Side-chain replacements in a nanobody against a DUF4440 protein

The target was a DUF4440 domain-containing protein from Actinomycetes.

Target sequence: MLDDLLQLEHQGWQSLCDGTGADFYGRIMTEDAVMVLAHGQVFDRRAVIDSLNDAPGWRTYDISEERLVTLGHDDAAIVYTGRGYRAEGAPEFVALMSSVYTRKNGSWRLVLYQQTPVPVQ

Starting nanobody, numbered sequentially along the chain: QVQLVESGGGLVQAGGSLRLSCAASGAISRFLDFTWFRQAPGKEREFVAAVNTITGETTYLPSVKGRFTISRDNAKNTVYLQMSSLKPEDTAVYYCGGRATFLNSGGTYKEYWGQGTQVTVSS

Predicted complex (target, then binder):
């Protein structure tokens, strides 16, 4: 369970590096899924897709301190520290991430995505 | 792609009113704020009014406070500048600008600008 959700989070961050994020999140988000984002806005699925058509990509990313929060057999959250880099050196963005997934027909779907920003100097 | 398009400019007598519109493509809720600037011939671009989309807070250039009102209509994806008690010194090209956010914004944004609309206030 943790390994499956972690793989999905890696695919998501990678899609934000290579410009395929609209395709990835468009497939994985449920129709009523929402993202609660560090800039203080809540995006529905359409807003996520639309924003990613114009978004500059991360150069690279990393994920650390991952843990599973079990809600049920087909429902779980993954919590981790995410880092986004645009230039070489220190990350431009650091957040404590929470992603809530539900499994339907053998596939994990994203229902809630939350960024809690960590101040960077 | 996100675009901002201004309209509603024109010629008006001193003391008159105009409403400028700024239509945004895409969801207006992606913007942190919207700002009106103006530029008269031979002068630098000047801030006029802004609205924060998260808090609703508005800010105005002191010389227009009480005469101009910035507002939003999310259903129409449009930002307005209602101008009243217009003076000849308000004559300028008025620009709409906005700072848009995205999923991987972090603490950054992308700036968008319209092409401007002419306002001419005659004596």
């Amino acid at each position: 369970m943790l390994d499956d959700l972690l793989q999905l989070e890696h695919q998501g961050w990678q899609s934000l590096c290579d410009g395929t994020g609209a395709d990835f999140y468009g497939r994985i988000m449920t129709e009523d899924a929402v993202m609660v984002l560090a800039h203080g806005q809540v995006f529905d699925r359409r807003a996520v897709i639309d924003s990613l058509n114009d978004a500059p990509g991360w150069r690279t990313y990393d994920i650390s301190e991952e843990r599973l929060v079990t809600l049920g057999h087909d429902d779980a959250a993954i919590v981790y520290t995410g880092r986004g880099y645009r230039a070489e050196g220190a990350p431009e963005f650091v957040a404590l991430m929470s992603s809530v997934y539900t499994r339907k027909n053998g596939s994990w779907r994203l229902v809630l995505y939350q960024q809690t920003p960590v101040p960077v100097q | 792609q996100v675009q901002l398009v201004e309209s509603g400019g024109g010629l008006v007598q001193a003391g008159g009113s105009l409403r400028l519109s700024c239509a945004a493509s895409g969801a207006i809720s992606r913007f942190l704020d919207f700002t009106w600037f103006r530029q008269a011939p031979g002068k630098e671009r000047e801030f006029v009014a802004a609205v924060n989309t998260i808090t609703g807070e508005t800010t105005y250039l002191p010389s227009v406070k009480g005469r101009f009102t910035i507002s939003r209509d999310n259903a129409k994806n449009t930002v307005y500048l209602q101008m009243s008690s217009l003076k000849p010194e308000d004559t300028a090209v008025y620009y709409c600008g906005g700072r848009a956010t995205f999923l991987n914004s972090g603490g950054t944004y992308k700036e968008y600008w319209g092409q401007g609309t002419q306002v001419t206030v005659s004596s």

All structures and binding outcomes here were predictions, with no affinity measurements behind them.

Round 1. With L32I/L103T/S105G, predicted binding was essentially unchanged. In CDR3, Leu103 had rested against the target's Leu16, Tyr25, Met35, Leu37, Leu52 and Tyr113. Of these, the smaller threonine kept Met35 and Leu52, while adding a backbone hydrogen bond to target Ser51. Binder positions 32 and 105 stayed peripheral. Elsewhere, the binder's Thr108 hydrogen-bonded to Arg86 and its Lys110 formed a salt bridge with Asp54, so polar gains may have offset lost packing. The starting sequence remained the working design.

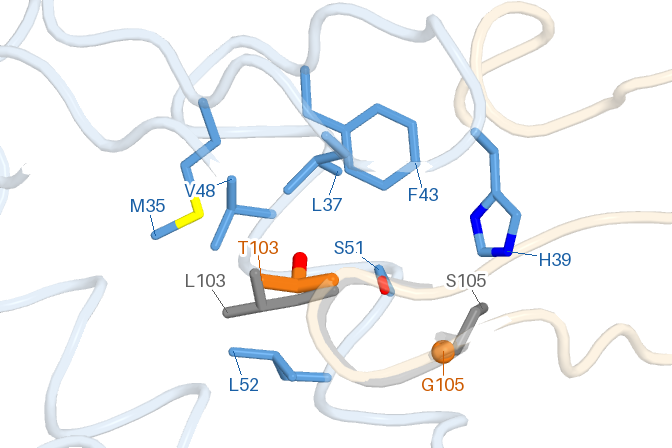
L103T and S105G near target Met35, Ser51 and Leu52, with old side chains gray, new ones orange and target residues blue. Throughout, dashed lines are the polar contacts of just the one model drawn; some don't hold up in repeat predictions, and the text doesn't count them.

Round 2. R30D/G106D was computed to be unfavorable and was discarded. Arg30 in CDR1 had lain against target Phe43 and Ser51, while Gly106 in CDR3 had grazed His39 and Phe93. The variant could not be placed reliably, so its contacts were unknown. One plausible cost was bringing carboxylates, which prefer water, up to aromatic surfaces.

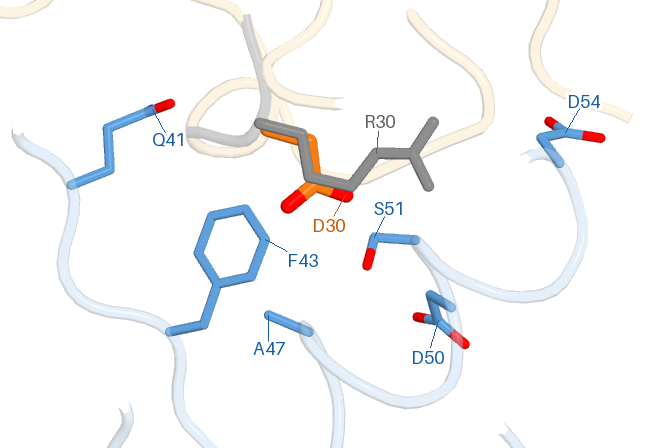
R30D laid onto the earlier design's pose, near target Phe43, Asp50, Ser51 and Asp54.

Round 3. L103T/N104F/G106L improved predicted binding and became the working design. The binder's Asn104 had touched Trp58 and made hydrogen bonds with Pro56 and Arg86. Phenylalanine gave up those bonds and settled among target Trp13, Leu16, Trp58, Phe93, Met97 and Tyr113, a largely aromatic pocket suited to a nonpolar ring. Leu106 added packing against target Phe93, and Thr103 made backbone hydrogen bonds to target Ser51 and Gln115. Filling the pocket was a likely source of the gain, although this round did not separate the three replacements.

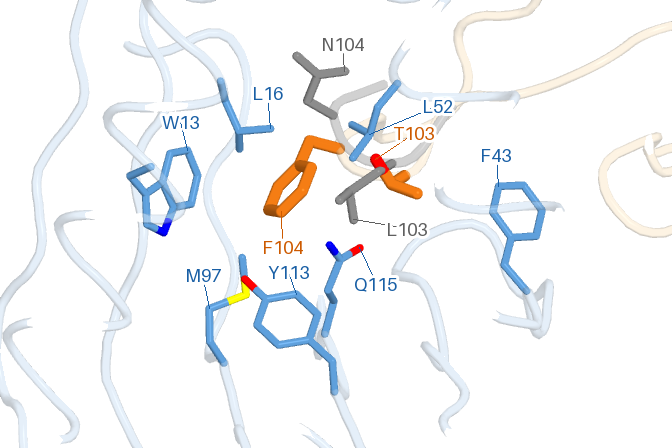
L103T and N104F among target Trp13, Leu16, Phe43, Met97 and Tyr113.

Round 4. R30I/S105G gave stronger predicted binding, and both replacements were carried forward. In the working design, Arg30 had stretched along target Phe43, Asp50 and Ser51 and formed a salt bridge with Asp54. Isoleucine instead made a compact nonpolar contact with Phe43 and Ala47. Gly105, like the serine before it, only skimmed the target. The binder also gained backbone hydrogen bonds from Val2 to Asp54 and from Thr101 to Ser51, while some packing was lost elsewhere. Together, the shorter side chain and a more flexible loop may have let the backbone sit better.

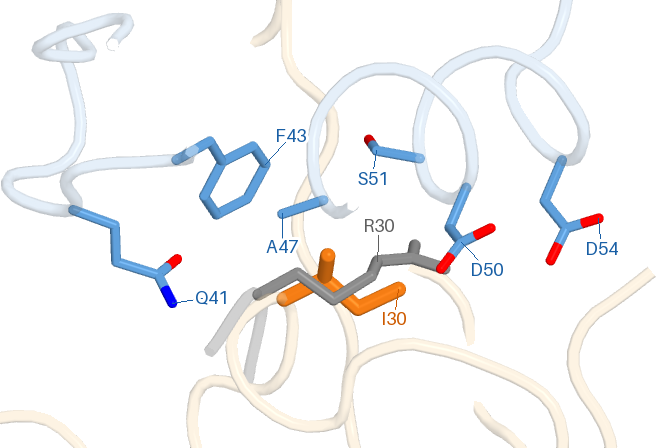
R30I beside target Phe43, Ala47, Asp50 and Asp54.

Round 5. After S29L/L32Q/L106A, the nanobody was far less likely to bind, by the model, and the set was dropped. The binder's Ser29 had made a backbone hydrogen bond to Gln41, its Leu32 had brushed the same residue, and its Leu106 had covered Ala38, His39 and Phe93. No dependable complex emerged. Alanine was probably too short to cover that patch, but the CDR1 replacements could also have been responsible.

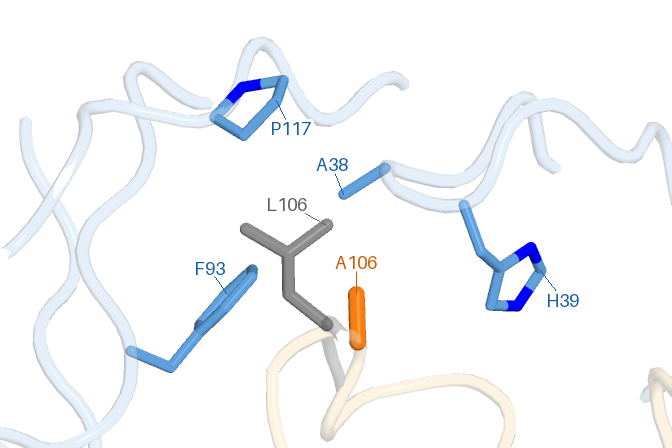
L106A beside target Ala38, His39, Phe93 and Pro117.

Round 6. F104S sharply reduced predicted binding, so phenylalanine stayed. Its ring had been surrounded by the target's Trp13, Leu16, Tyr25, Leu52, Trp58, Phe93, Met97 and Tyr113. With serine, the model found no convincing bound arrangement. Because this replacement came alone, the loss could be assigned to position 104, where a small hydroxyl side chain presumably left the hydrophobic pocket unfilled.

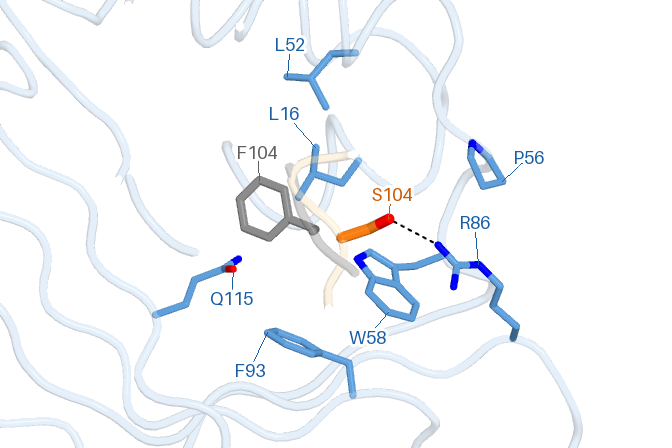
F104S among target Leu16, Leu52, Trp58 and Phe93.

Round 7. I30S/L32N was computed to be strongly unfavorable and was not kept. In CDR1, Ile30 had leaned on target Phe43 and Ala47, whereas Leu32 had hardly reached Gln41. The variant's position on the target was uncertain. Both replacements exchanged a hydrophobic side chain for a polar one, which may have cost the Phe43 contact, altered the loop's shape, or both.

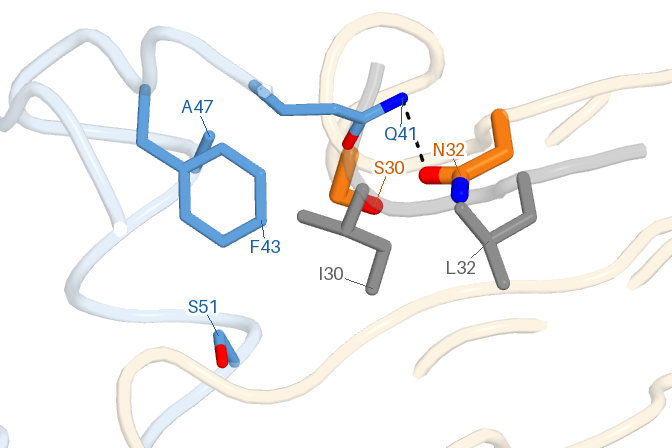
I30S and L32N near target Gln41, Phe43, Ala47 and Ser51.

Round 8. With I30L/K110N/Y112K, predicted binding was much weaker, and the working design stood. Binder Tyr112 had both lain against and hydrogen-bonded to target Asp54, with Lys110 at the fringe of that contact. A lysine at 112 could in principle pair with the aspartate, but no reliable structure supported that idea. Losing the tyrosine may have mattered, as may the different branching of Leu30 beside target Phe43.

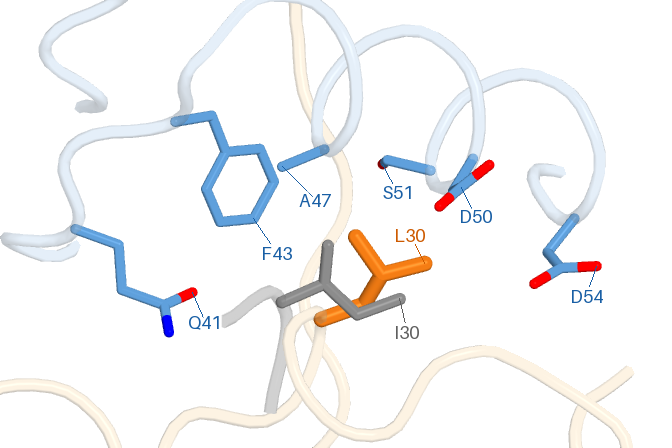
I30L near target Phe43, Ala47, Asp50 and Ser51.

Round 9. F104M greatly reduced predicted binding and was rejected. Methionine is hydrophobic and fairly large, yet the model could no longer settle the nanobody on the target. Taken with the serine result, this suggested that the pocket lined by target Trp13, Trp58, Phe93 and Tyr113 called for more than a nonpolar group. A flat, rigid ring can meet aromatic walls in ways that a flexible chain cannot.

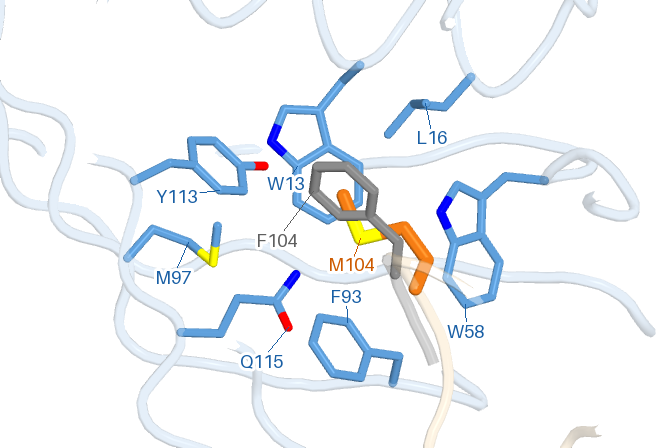
F104M among target Trp13, Trp58, Phe93, Met97 and Tyr113.

Round 10. G26L/L32F/T103N made binding far less likely in the model, and none of the three was retained. Binder Thr103 had touched Leu52 and hydrogen-bonded to Ser51 through its side chain, in addition to its backbone bonds with Ser51 and Gln115. In CDR1, Gly26 and Leu32 had made only glancing contact with target Asp50 and Gln41. Without a trustworthy new structure, added bulk in CDR1 could not be distinguished from a poor fit of asparagine at 103.

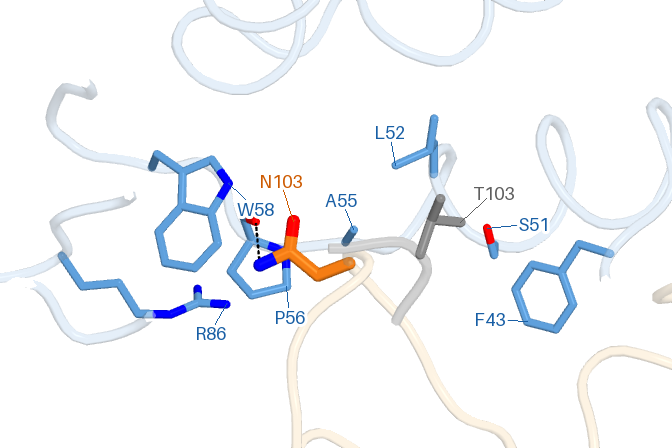
T103N near target Phe43, Ser51, Leu52 and Trp58.

Round 11. T101S was computed to be favorable and entered the working design. Serine preserved what threonine had done in CDR3: contact with target His39, a hydrogen bond to Gln41 and a backbone hydrogen bond to Ser51. Elsewhere, the binder's Thr103 gained contact with Val48 and its Lys110 with Asp54, while its Phe104 lost Met97. The contacts at 101 did not explain the improvement. Removing a methyl group while keeping the hydroxyl may have eased the loop's fit.

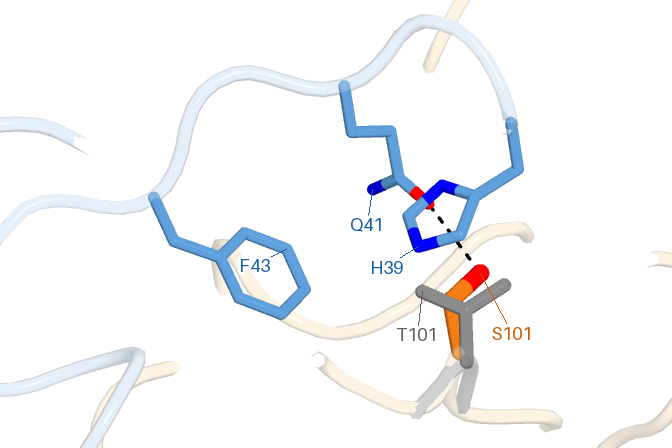
T101S beside target His39, Gln41 and Phe43.

Round 12. Predicted binding for T103A/L106G/E111D was weaker, so the variant was set aside. Ala103 touched target Leu37, Phe43 and Leu52, but lacked threonine's side-chain hydrogen bond to Ser51 and its backbone bond to Gln115. Gly106 only grazed target Trp58 and Phe93, where leucine had sat firmly against His39 and Phe93. Binder position 111 made no lasting contact in either form. Ser101 and Phe102 in the same loop also lost backbone hydrogen bonds, and the new contacts they made apparently did not compensate.

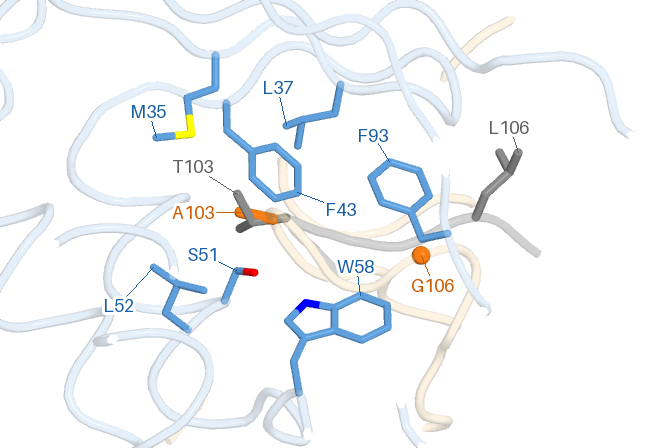
T103A and L106G near target Leu37, Phe43, Ser51, Leu52 and Phe93.

Round 13. L32I/F34L/I54V strengthened predicted binding, and all three were adopted. In CDR1, Ile32 just reached target Gln41, where leucine had by then made no consistent contact, and position 34 stayed off the target. In CDR2, Val54 touched target Gln41 more lightly than isoleucine had. These contacts offered no clear reason for the gain, though a change in the nanobody's own packing beneath its loops was possible.

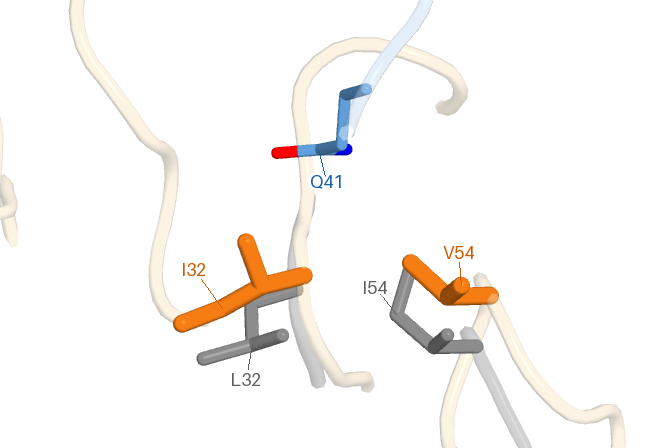
I54V and L32I beside target Gln41.

Round 14. G26N was computed to be highly unfavorable, and glycine was retained. Asparagine lay against target Asp50 and hydrogen-bonded to it, whereas glycine had scarcely touched it. However, the binder's N-terminus lost its hold: Gln1 left target Asp54, and Val2 lost both its contact with Asp50 and its backbone hydrogen bond to Asp54. The new side chain seemed to have gained a local interaction by displacing more valuable ones.

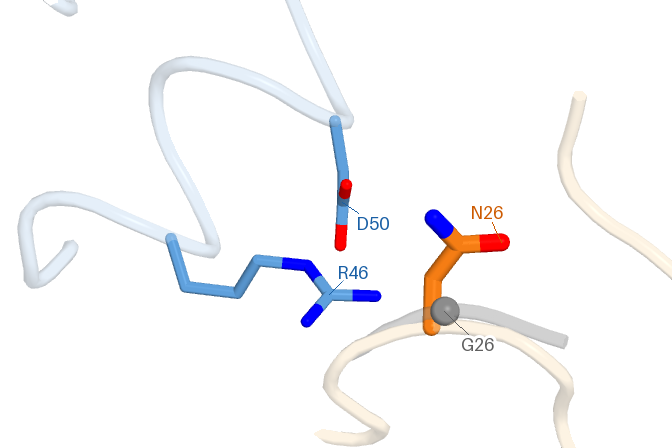
G26N beside target Arg46 and Asp50.

Round 15. T108E left predicted binding about the same and was not carried forward. Neither threonine nor glutamate at this CDR3 position engaged the target consistently, which probably explained why the charge was tolerated. The binder's Leu106 lost contact with Ala38 and His39, and its Lys110 with Asp54, suggesting that these particular contacts contributed little.

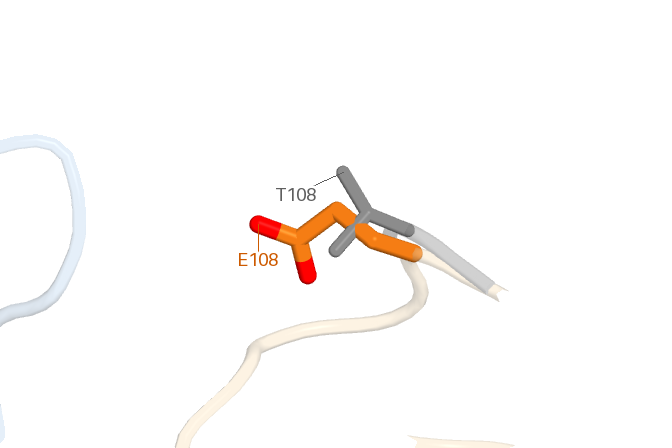
T108E, with no target residue close enough to be drawn.

Round 16. For I30L/I32H/F104S, predicted binding was much reduced, and the working design was kept. The model gave no credible placement. Serine again removed the ring that had filled the pocket around target Trp13, Trp58 and Tyr113, a change sufficient for a large loss in round 6. Little could therefore be learned about the accompanying CDR1 replacements near target Phe43 and Gln41.

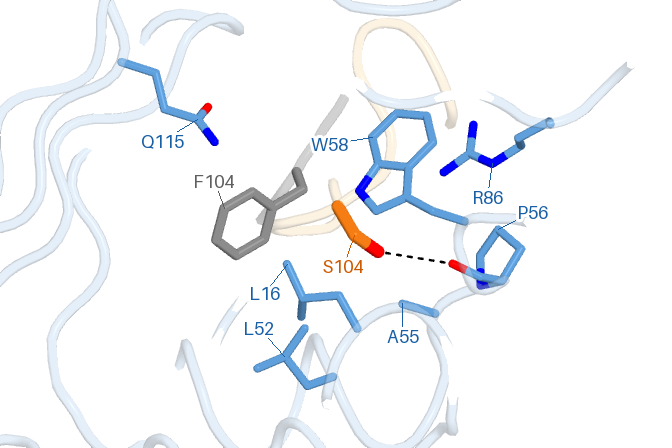
F104S near target Leu16, Leu52, Pro56 and Trp58.

Round 17. S101N/T103W produced far weaker predicted binding and was discarded. Trp103 spread across target Leu16, Met35, Leu37, Phe43, Leu52 and Tyr113, but lost threonine's hydrogen bonds to Ser51 and Gln115. Asn101 hydrogen-bonded to target His39 and Gln41 while losing the backbone bond to Ser51. The binder's Ile30 also left Phe43, its Phe31 lost a backbone bond to Gln41, and its Phe104 left Tyr25. The larger side chains probably shifted both CDR1 and CDR3, at a cost that broader packing could not repay.

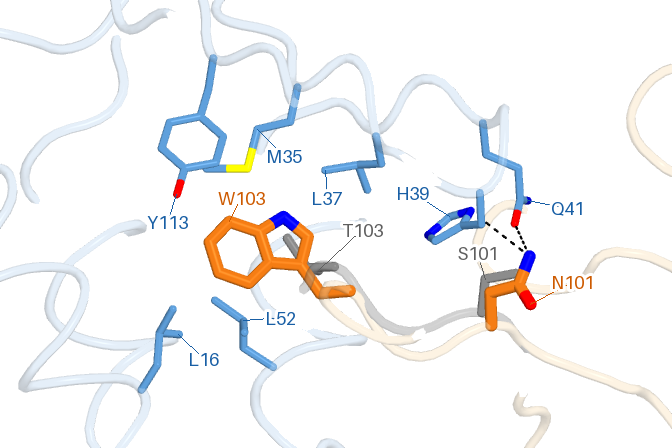
T103W and S101N among target Met35, Leu37, His39, Gln41 and Leu52.

The best design overall was the working design from round 13, carrying R30I/L32I/F34L/I54V/T101S/L103T/N104F/S105G/G106L. Its predicted binding was far stronger than that of the starting nanobody, and its interface was modelled with confidence.

Final sequence: QVQLVESGGGLVQAGGSLRLSCAASGAISIFIDLTWFRQAPGKEREFVAAVNTVTGETTYLPSVKGRFTISRDNAKNTVYLQMSSLKPEDTAVYYCGGRASFTFGLGTYKEYWGQGTQVTVSS

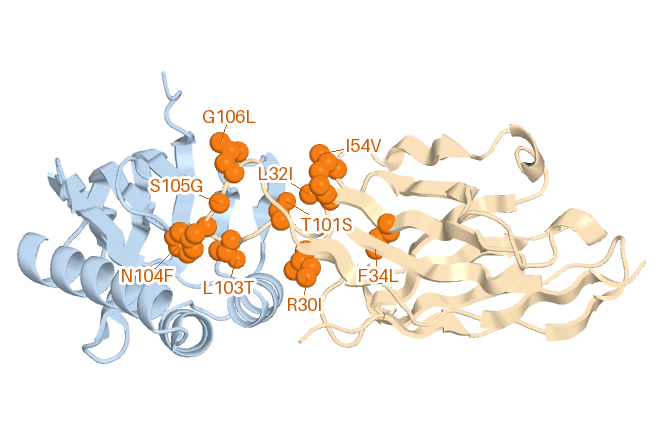
The whole final complex, with the target pale blue, the binder pale orange and side chains that differ from the start as orange spheres.

Against this target, the predictions favored an interface centered on CDR3, most clearly a phenylalanine at binder position 104 in the pocket formed by target Trp13, Leu16, Tyr25, Leu52, Trp58, Phe93 and Tyr113. Neither serine nor methionine could stand in for it. Beside that anchor, the best design used small hydroxyl side chains, Ser101 and Thr103, in a stretch that hydrogen-bonded to target His39, Gln41, Ser51 and Gln115. Its Phe102 covered target Ala55 and Pro56, and its Leu106 supplied a nonpolar partner for Phe93.

Around this core, the predictions favored isoleucine at binder position 30 against target Phe43 and Ala47, although that position was only ever changed alongside others. The neighboring Ser29 and Phe31 held target Gln41 through backbone hydrogen bonds. Glycine at 26 appeared to leave room for the binder's N-terminus to meet target Asp50 and Asp54, with binder Tyr112 also engaging Asp54.

The changes to avoid, by the model, were removing the ring at 104 and placing asparagine at 26. Combinations that put small polar residues at 30, shortened 106 or enlarged 101 and 103 also fared poorly. Extra contacts at one position did not improve predicted binding when they came at the expense of the surrounding backbone hydrogen bonds to target Ser51, Asp54 and Gln115.